# Side-chain swaps in an antibody Fv designed against a Pcc1-like subunit

The target is the KEOPS complex Pcc1-like subunit from Methanomicrobiales.

Target (residues written without a prefix): MSLISGKITTYHRNAECVAKAIASDNLKSMQTNSKGNTVITEIKGNKLRSIIASVDDYLMNLSISEDVCSYISEK

Starting Fv (H: for heavy, L: for light, each chain numbered sequentially): VH: EVQLVESGGGLVQPGGSLRLSCAASGFTFSKYFMHWVRQATGKGLEWVSGIAPNAFDLYPDSVKGRFTISRENAKNSLYLQMNSLRAGDTAVYYCARDLNNYGEYYFVMDVWGQGTTVTVSS VL: DIQMTQSPSTLSASVGDRVTITCRASQSVDDYVAWYQQKPGKAPKLLIYKASTLQSGVPSRFSGSGSGTEFTLTISSLQPDDFATYYCKQNYYGITFGQGTKVEIK

A model of the two together, with the target as the first chain:
């Protein structure tokens, strides 16, 4: 049973593209959705430092997904 | 010096809502993980929520879905939105700073405010 | 949930006594344990983190030890300022405080 849950909300010009791109790379502990211009990711876990490490990895992947989604939109 | 000052406590009926504020000064607020910790009268300490500099928030199951932590880094302010309050939420609520080592969080509270009292009573 | 169980719950002691408080975690928390001091009507004060690291400004009569499931806070020679309630706290599986140990004048 998870002891801790958290949520990350970020804003993107093409949030649907970003959410779809990141969802394929997410760990099992994460659920990502989009609504309007937001991407919302929920994470659950029981070890604080593991959760923080997963969030750091997620944010790196999110940045890559945003770049890809921005490139597609402009081209 | 380093200070944390809580406000917004008060008397509220069960099912009600309340928003707590914490004003920070004397340090670079935007670089610190922050916490809310509560203590019922004559009882021990209970961690309520934490929030990273980038606003990633964390909750134990006991308050998940009812409480929302947030921060405004530009205003050096931390908040706790408490909804669906019940008698068991009655406590002194402390704002606390995490002991930070540049990119590593200890999950240890090195600076505490004086607390603000929340009373949930009919 | 990880439980942190302190013993004793209350301890009577005299100035100059060596005081030992123990804390047991229900599962291993490695060395991610901190100790706090709290006086009536005041916020807690950090004494020790990472099981044995003394916080800046805390007198050297305070020390901590342990890893895994058993942790100890020791006050080598109790001073009048040390009559307070002490809490252990783990930060490996979420954040959980012990129930507290009150140190009183004998």
């Amino acid at each position: 049973m998870s002891l801790i849950s958290g949520k990350i909300t970020t804003y993107h010009r093409n949030a649907e593209c970003v959410a779809k791109a990141i969802a394929s790379d997410n760990l099992k502990s994460m659920q990502t959705n989009s609504k309007g211009n937001t991407v919302i990711t929920e994470i659950k876990g029981n070890k604080l430092r593991s959760i923080i490490a997963s969030v750091d990895d997620y944010l790196m992947n999110l940045s890559i997904s945003e770049d890809v989604c921005s490139y597609i939109s402009e081209k | 010096e380093v200070q944390l000052v809580e406000s917004g406590g008060g008397l509220v009926q069960p099912g009600g809502s309340l928003r707590l504020s914490c004003a920070a000064s004397g340090f670079t607020f935007s670089k610190y993980f922050m916490h809310w910790v509560r203590q019922a009268t004559g009882k021990g300490l209970e961690w309520v929520s934490g929030i990273a500099p980038n606003a990633f928030d964390l909750y134990p199951d006991s308050v998940k879905g009812r409480f929302t932590i947030s921060r405004e880094n530009a205003k050096n302010s931390l908040y706790l939105q408490m909804n669906s309050l019940r008698a068991g939420d009655t406590a002194v609520y402390y704002c606390a700073r995490d002991l930070n080592n540049y990119g590593e969080y200890y999950f240890v509270m090195d600076v505490w405010g004086q607390g603000t009292t929340v009373t949930v009573s009919s | 949930d990880i439980q942190m169980t302190q013993s004793p719950s209350t301890l009577s002691a005299s100035v100059g006594d060596r005081v030992t408080i123990t804390c047991r975690a229900s599962q291993s928390v490695d060395d991610y344990v901190a100790w706090y001091q709290q006086k009536p009507g005041k916020a807690p004060k950090l004494l020790i983190y990472k099981a044995s690291t003394l916080q800046s400004g805390v007198p050297s009569r305070f020390s901590g030890s342990g890893s895994g499931t058993e942790f100890t806070l020791t006050i080598s020679s109790l001073q009048p300022d040390d009559f307070a309630t002490y809490y252990c706290k783990q930060n490996y599986y979420g954040i959980t405080f012990g129930q507290g140990t009150k140190v009183e004048i004998k």

All structures and binding effects here are computed estimates, and none has been tested experimentally.

## 1. H:Y106->F and L:I95->T

Versus the starting design, the candidate with H:Y106->F and L:I95->T is predicted to be a far weaker binder. Originally, H:Y106 in CDR-H3 hydrogen-bonds to target R49 through its backbone, and L:I95 in CDR-L3 grazes target L48. One swap removes a hydroxyl and the other makes a hydrophobic side chain smaller and more polar. The resulting Fv cannot be placed reliably on the target, and neither swap can be blamed alone. The start remains the working design.

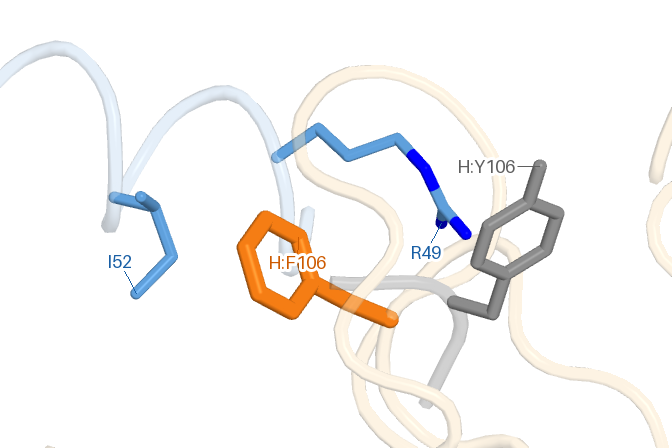
H:Y106->F overlaid on the earlier pose, with the old side chain gray, the new one orange, and target R49 and I52 blue. Dashes in these pictures mark polar contacts in a single prediction; a bond that most other predictions lack is treated as absent in the text.

## 2. H:N54->R

With H:N54->R, predicted binding is enhanced, and this becomes the working design. The CDR-H2 asparagine only brushes target L59, and the arginine finds no lasting partner.

The gains lie elsewhere: H:A55 forms a backbone hydrogen bond with target T9, H:D57 makes a salt bridge to K7, and H:W47 settles against I4. Meanwhile, H:F56 loses its packing with target G6, K7 and I43. The benefit is presumably indirect, perhaps from a change in how the loop sits along the target's strand.

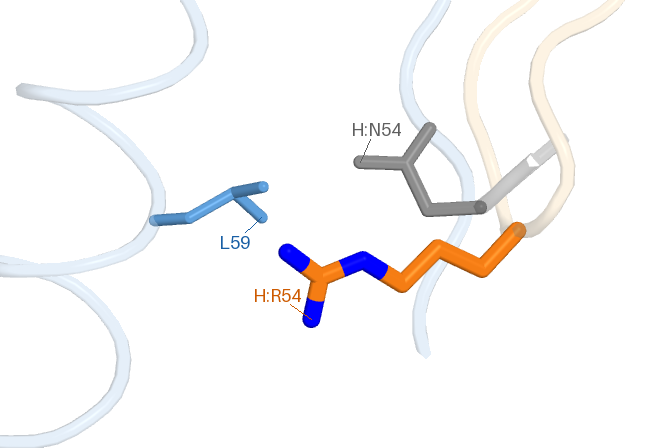
H:N54->R, shown with target L59.

## 3. H:Y59->F

H:Y59->F versus the working design: weaker in the prediction, so tyrosine stays. This CDR-H2 residue keeps its backbone pairing with target S5, but the salt bridge from H:D57 to K7 disappears. The hydroxyl may help position the loop, although the residue's own target contacts do not show how.

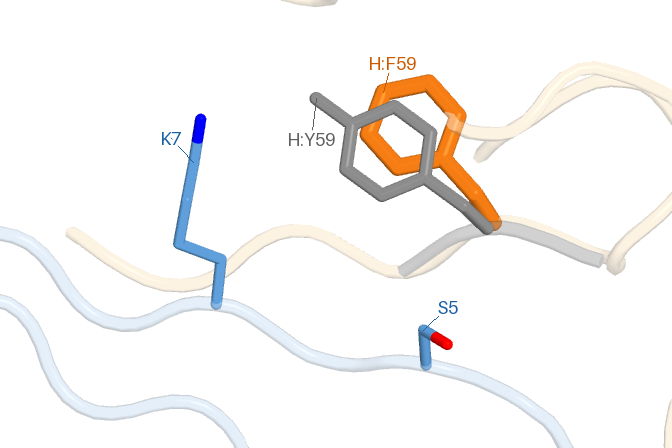
H:Y59->F, shown with target S5 and K7.

## 4. H:L58->N

The H:L58->N candidate is expected to bind far more weakly than the working design and is dropped. The CDR-H2 leucine rests against target I4, between two binder residues that pair with the target's backbone. With asparagine, no dependable binding pose emerges. A polar amide is probably a poor substitute for leucine against isoleucine.

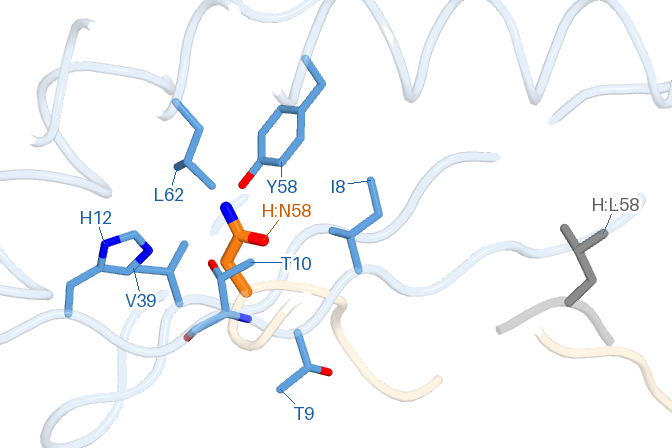
H:L58->N overlaid on the earlier pose, with target residues including I8, T9 and T10.

## 5. H:L58->E

With H:L58->E, modeled binding is greatly diminished, and leucine is kept. Again, a complex with leucine against target I4 gives way to one that cannot be placed with confidence. Since a neutral amide and a charged carboxylate both fare badly, the likely common cause is the loss of a hydrophobic side chain.

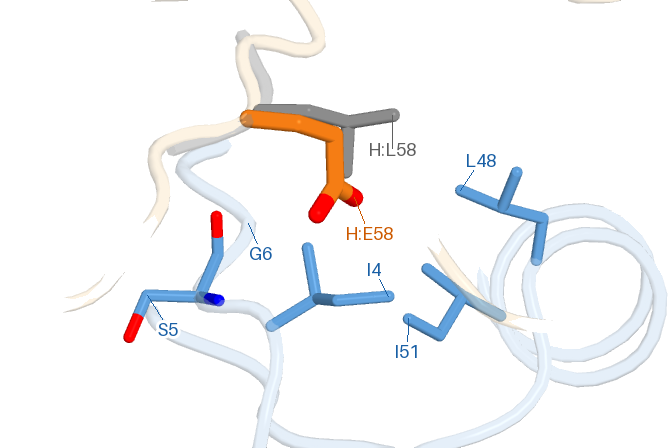
H:L58->E overlaid on the earlier pose, with target I4, S5, G6, L48 and I51.

## 6. H:Y59->E

H:Y59->E versus the working design: computed to be far weaker, and not retained. The backbone hydrogen bond with target S5 survives, but the pose shifts and H:W47 comes away from I4.

Tyrosine, phenylalanine and glutamate all make that backbone bond, so it cannot explain their order. A plausible reading is that the ring and hydroxyl both support the local structure, and replacing both with a charged group costs more than removing the hydroxyl alone.

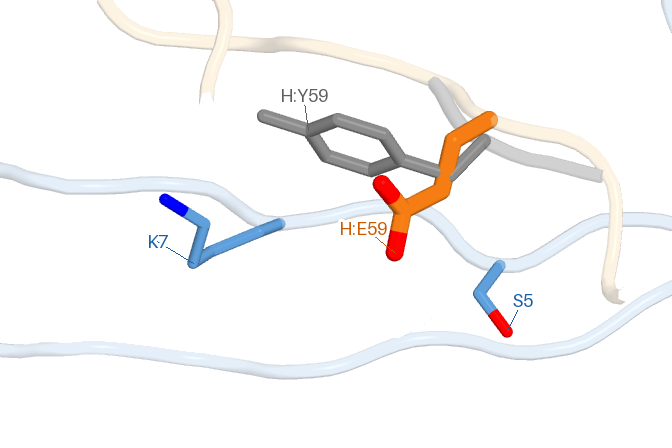
H:Y59->E, shown with target S5 and K7.

## 7. L:I95->Y

Compared with the working design, L:I95->Y is predicted to give the weaker binder, so isoleucine stays. The tyrosine packs against target L48, which isoleucine hardly reaches, and L:N91 gains a hydrogen bond to R49. However, H:D57 loses its salt bridge to K7. The larger ring may improve local contact at the expense of the fit elsewhere.

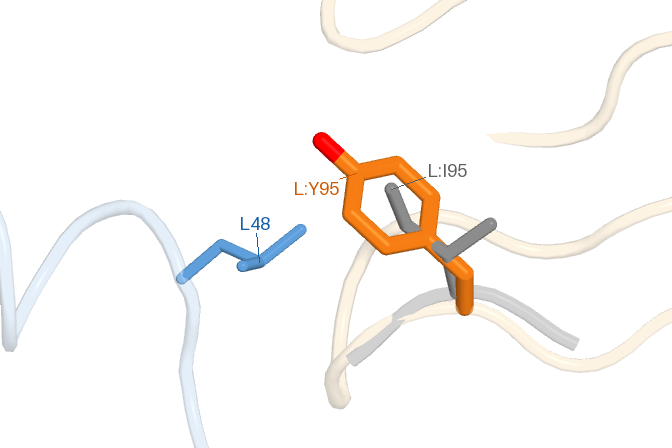
L:I95->Y, shown with target L48.

## 8. L:Y32->L

In the presence of L:Y32->L, predicted binding is diminished, and the swap is discarded. Both side chains lie against target R49 from CDR-L1, while the H:D57 salt bridge to K7 is again lost. An aromatic face can interact favorably with arginine's flat, charged group in a way that leucine cannot, which may account for the preference.

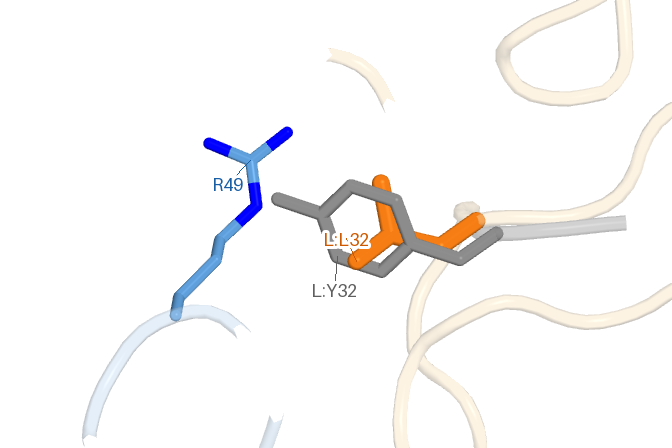
L:Y32->L, shown with target R49.

## 9. H:D57->E

H:D57->E versus the working design: stronger in the model, and carried forward. Glutamate preserves this CDR-H2 position's backbone hydrogen bond and packing with target K7, but it gives up the salt bridge. Framework residue H:K64 also loses its hydrogen bond and packing with S5.

These contacts do not explain the gain. They do suggest that the salt bridge is dispensable, so its loss is a doubtful explanation for candidates 3, 7 and 8.

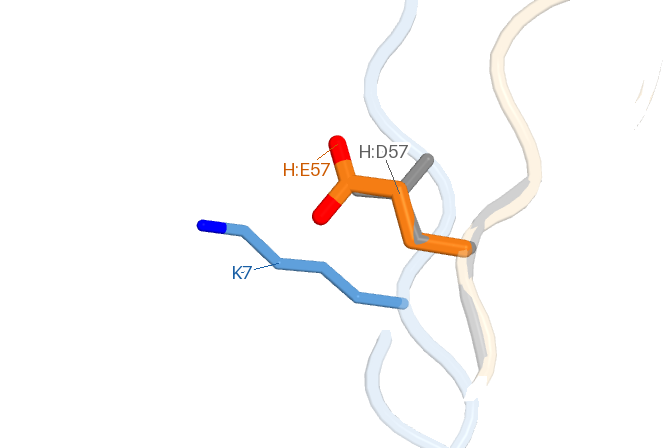
H:D57->E, shown with target K7.

## 10. H:A55->S

The H:A55->S candidate is expected to bind about as well as the working design, which keeps alanine. Alanine's backbone hydrogen bond with target T9 gives way to glancing contacts with K7, I8 and T9. Elsewhere, H:F56 gains packing with G6, and H:K64 with S5. These changes in and near CDR-H2 may simply offset one another.

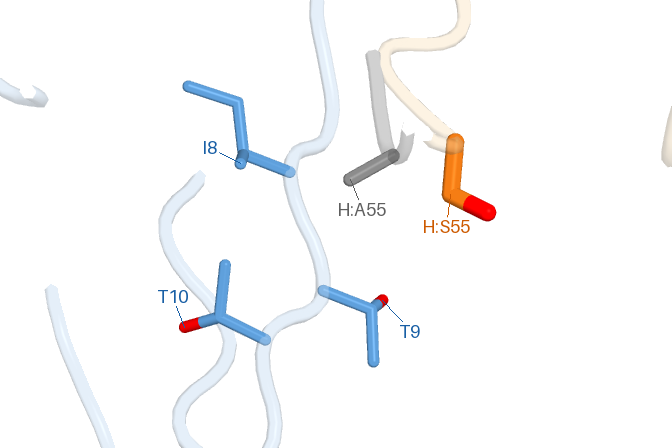
H:A55->S, shown with target I8, T9 and T10.

## 11. L:N91->L

With L:N91->L, computed binding appears essentially unaffected, and asparagine stays. The CDR-L3 asparagine hydrogen-bonds to target R49 through its backbone, whereas leucine only skims L48. H:F107 also loses its packing with R49, while H:F56 picks up G6 and H:K64 picks up S5. Closer contact along the strand may compensate for a looser hold on R49.

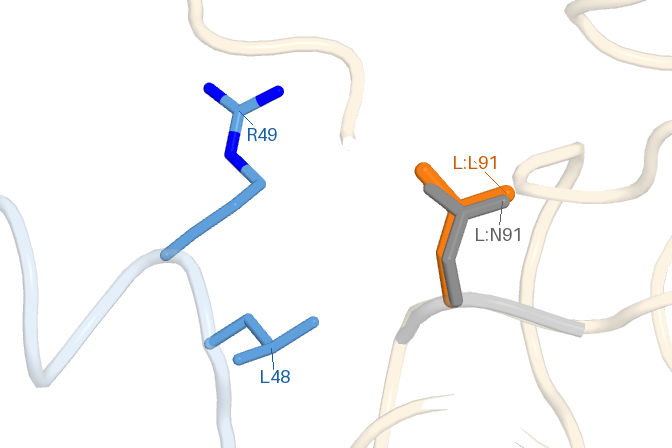
L:N91->L, shown with target L48 and R49.

## 12. H:F107->W and L:Y93->F

H:F107->W with L:Y93->F versus the working design: predicted to be far weaker, so neither is kept. In CDR-H3, tryptophan retains phenylalanine's contacts with target L48 and I52 but loses R49. In CDR-L3, L:F93 retains tyrosine's contacts with N46 and K47 but loses M1.

The L:N91 backbone bond to R49 also goes, although H:F56 gains packing with G6 and L:Y92 gains a hydrogen bond to K47. The bulkier indole may fit poorly against the helix, but its effect cannot be separated from that of the missing hydroxyl.

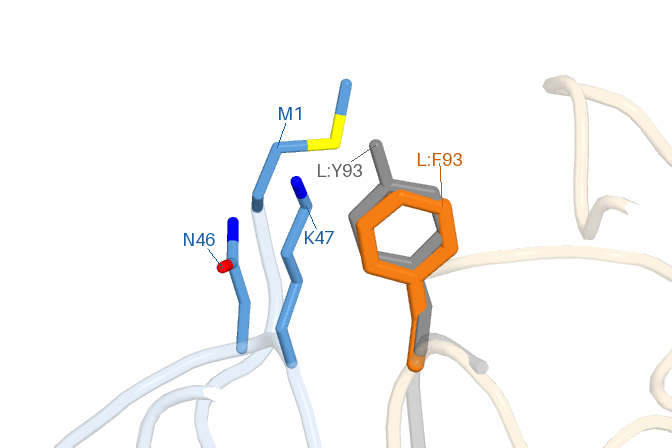
L:Y93->F, shown with target M1, N46 and K47.

## 13. L:Y92->H

The L:Y92->H candidate is modeled as roughly an equally good binder, and the working design is unchanged. Like tyrosine, histidine lies against target K47 and pairs backbone to backbone with L48. H:K64 additionally packs against S5. This CDR-L3 position seems to accept either ring.

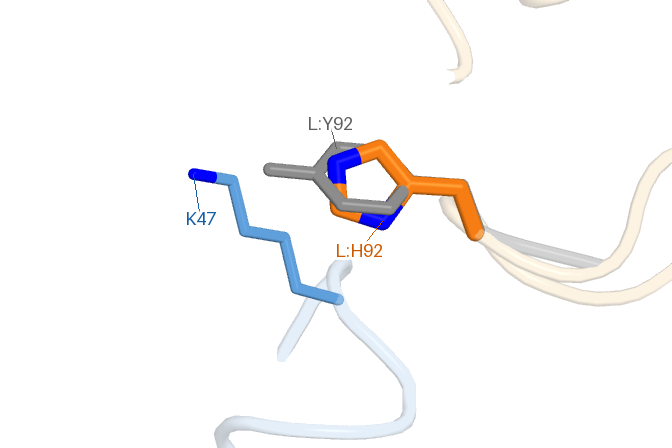
L:Y92->H, shown with target K47.

## 14. H:F56->L

With H:F56->L, predicted binding is enhanced, and the swap joins the working design. Phenylalanine reaches from CDR-H2 to target I8 on the strand and I51, I52 and V55 on the helix. Leucine keeps I8 and V55, adds G6 and gives up I51 and I52. The neighboring H:A55 loses its backbone bond with T9.

A smaller, branched hydrophobic side chain may sit more comfortably between strand and helix, even though it reaches less of the helix.

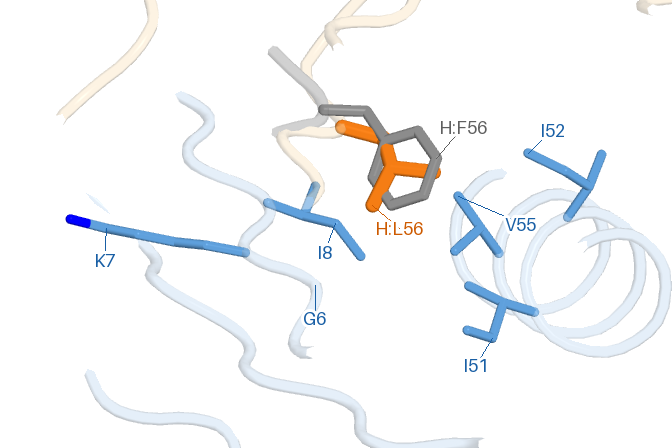
H:F56->L, shown with target G6, K7, I8, I51, I52 and V55.

## 15. H:R54->N and L:G94->I

H:R54->N with L:G94->I versus the working design: stronger in the prediction, and both are adopted. The restored asparagine packs against target L59, where arginine has no stable contact. In CDR-L3, glycine only grazes I4, N46 and L48, while isoleucine packs directly against I4. H:W47 loses its contact with I4, and H:L56 gains one with K7.

Hydrophobic contact from L:I94 is an appealing explanation, especially as arginine outperforms asparagine in candidate 2. The surrounding loop has changed since then, however, and neither swap is tested alone here.

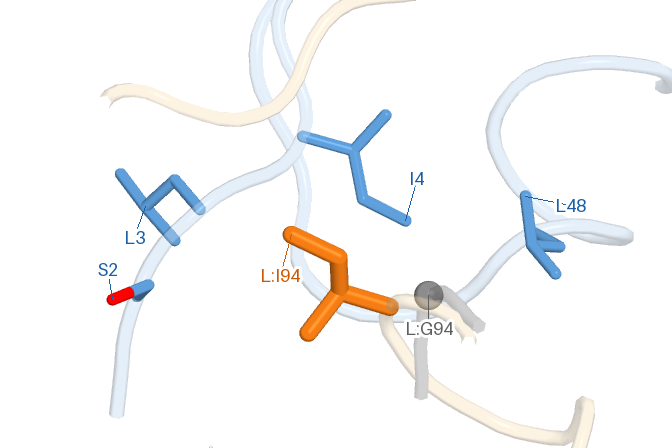
L:G94->I, shown with target S2, L3, I4 and L48.

## The resulting design and what the predictions favor

Candidate 15 is the best overall and is predicted to bind far better than the start. It carries H:F56->L, H:D57->E and L:G94->I, with H:N54 back as it began.

Final sequence: VH: EVQLVESGGGLVQPGGSLRLSCAASGFTFSKYFMHWVRQATGKGLEWVSGIAPNALELYPDSVKGRFTISRENAKNSLYLQMNSLRAGDTAVYYCARDLNNYGEYYFVMDVWGQGTTVTVSS VL: DIQMTQSPSTLSASVGDRVTITCRASQSVDDYVAWYQQKPGKAPKLLIYKASTLQSGVPSRFSGSGSGTEFTLTISSLQPDDFATYYCKQNYYIITFGQGTKVEIK

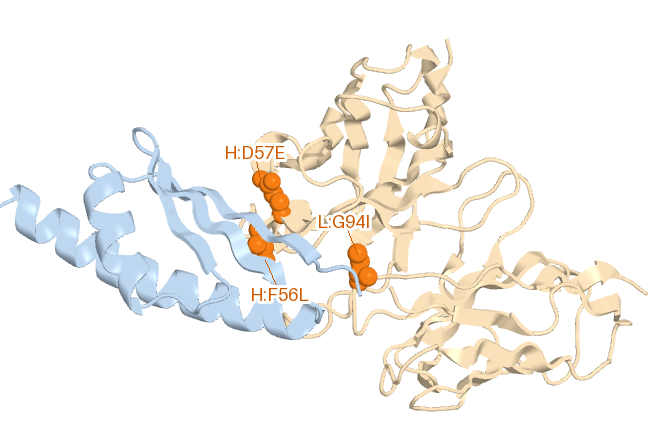
The final complex, with the target pale blue, the binder pale orange, and side chains that differ from the start as orange spheres.

The predictions favor a binder that pairs with the target's N-terminal strand while covering the adjacent helix. Along the strand, H:E57 and H:Y59 make backbone hydrogen bonds with K7 and S5. Their side chains still matter: glutamate is preferred to aspartate at H:57, and tyrosine to phenylalanine or glutamate at H:59. Aliphatic side chains suit the neighboring surface, with H:L56 against I8 and V55 and H:L58 against I4. L:I94 also covers I4, though its support comes only from a paired swap.

Around the start of the helix, the favored design uses rings: H:F107 on L48, R49 and I52, L:Y32 on R49, and L:Y92 and L:Y93 on K47. Serine at H:55, leucine at L:91 and histidine at L:92 are each tolerated without a clear gain.

The predictions argue most strongly against asparagine or glutamate at H:58, glutamate at H:59, and the paired swaps of candidates 1 and 12. They also disfavor trading the ring at L:32 for leucine or enlarging L:I95 to tyrosine. On this target, hydrophobic side chains that fit appear to matter more than extra bulk or a salt bridge to K7.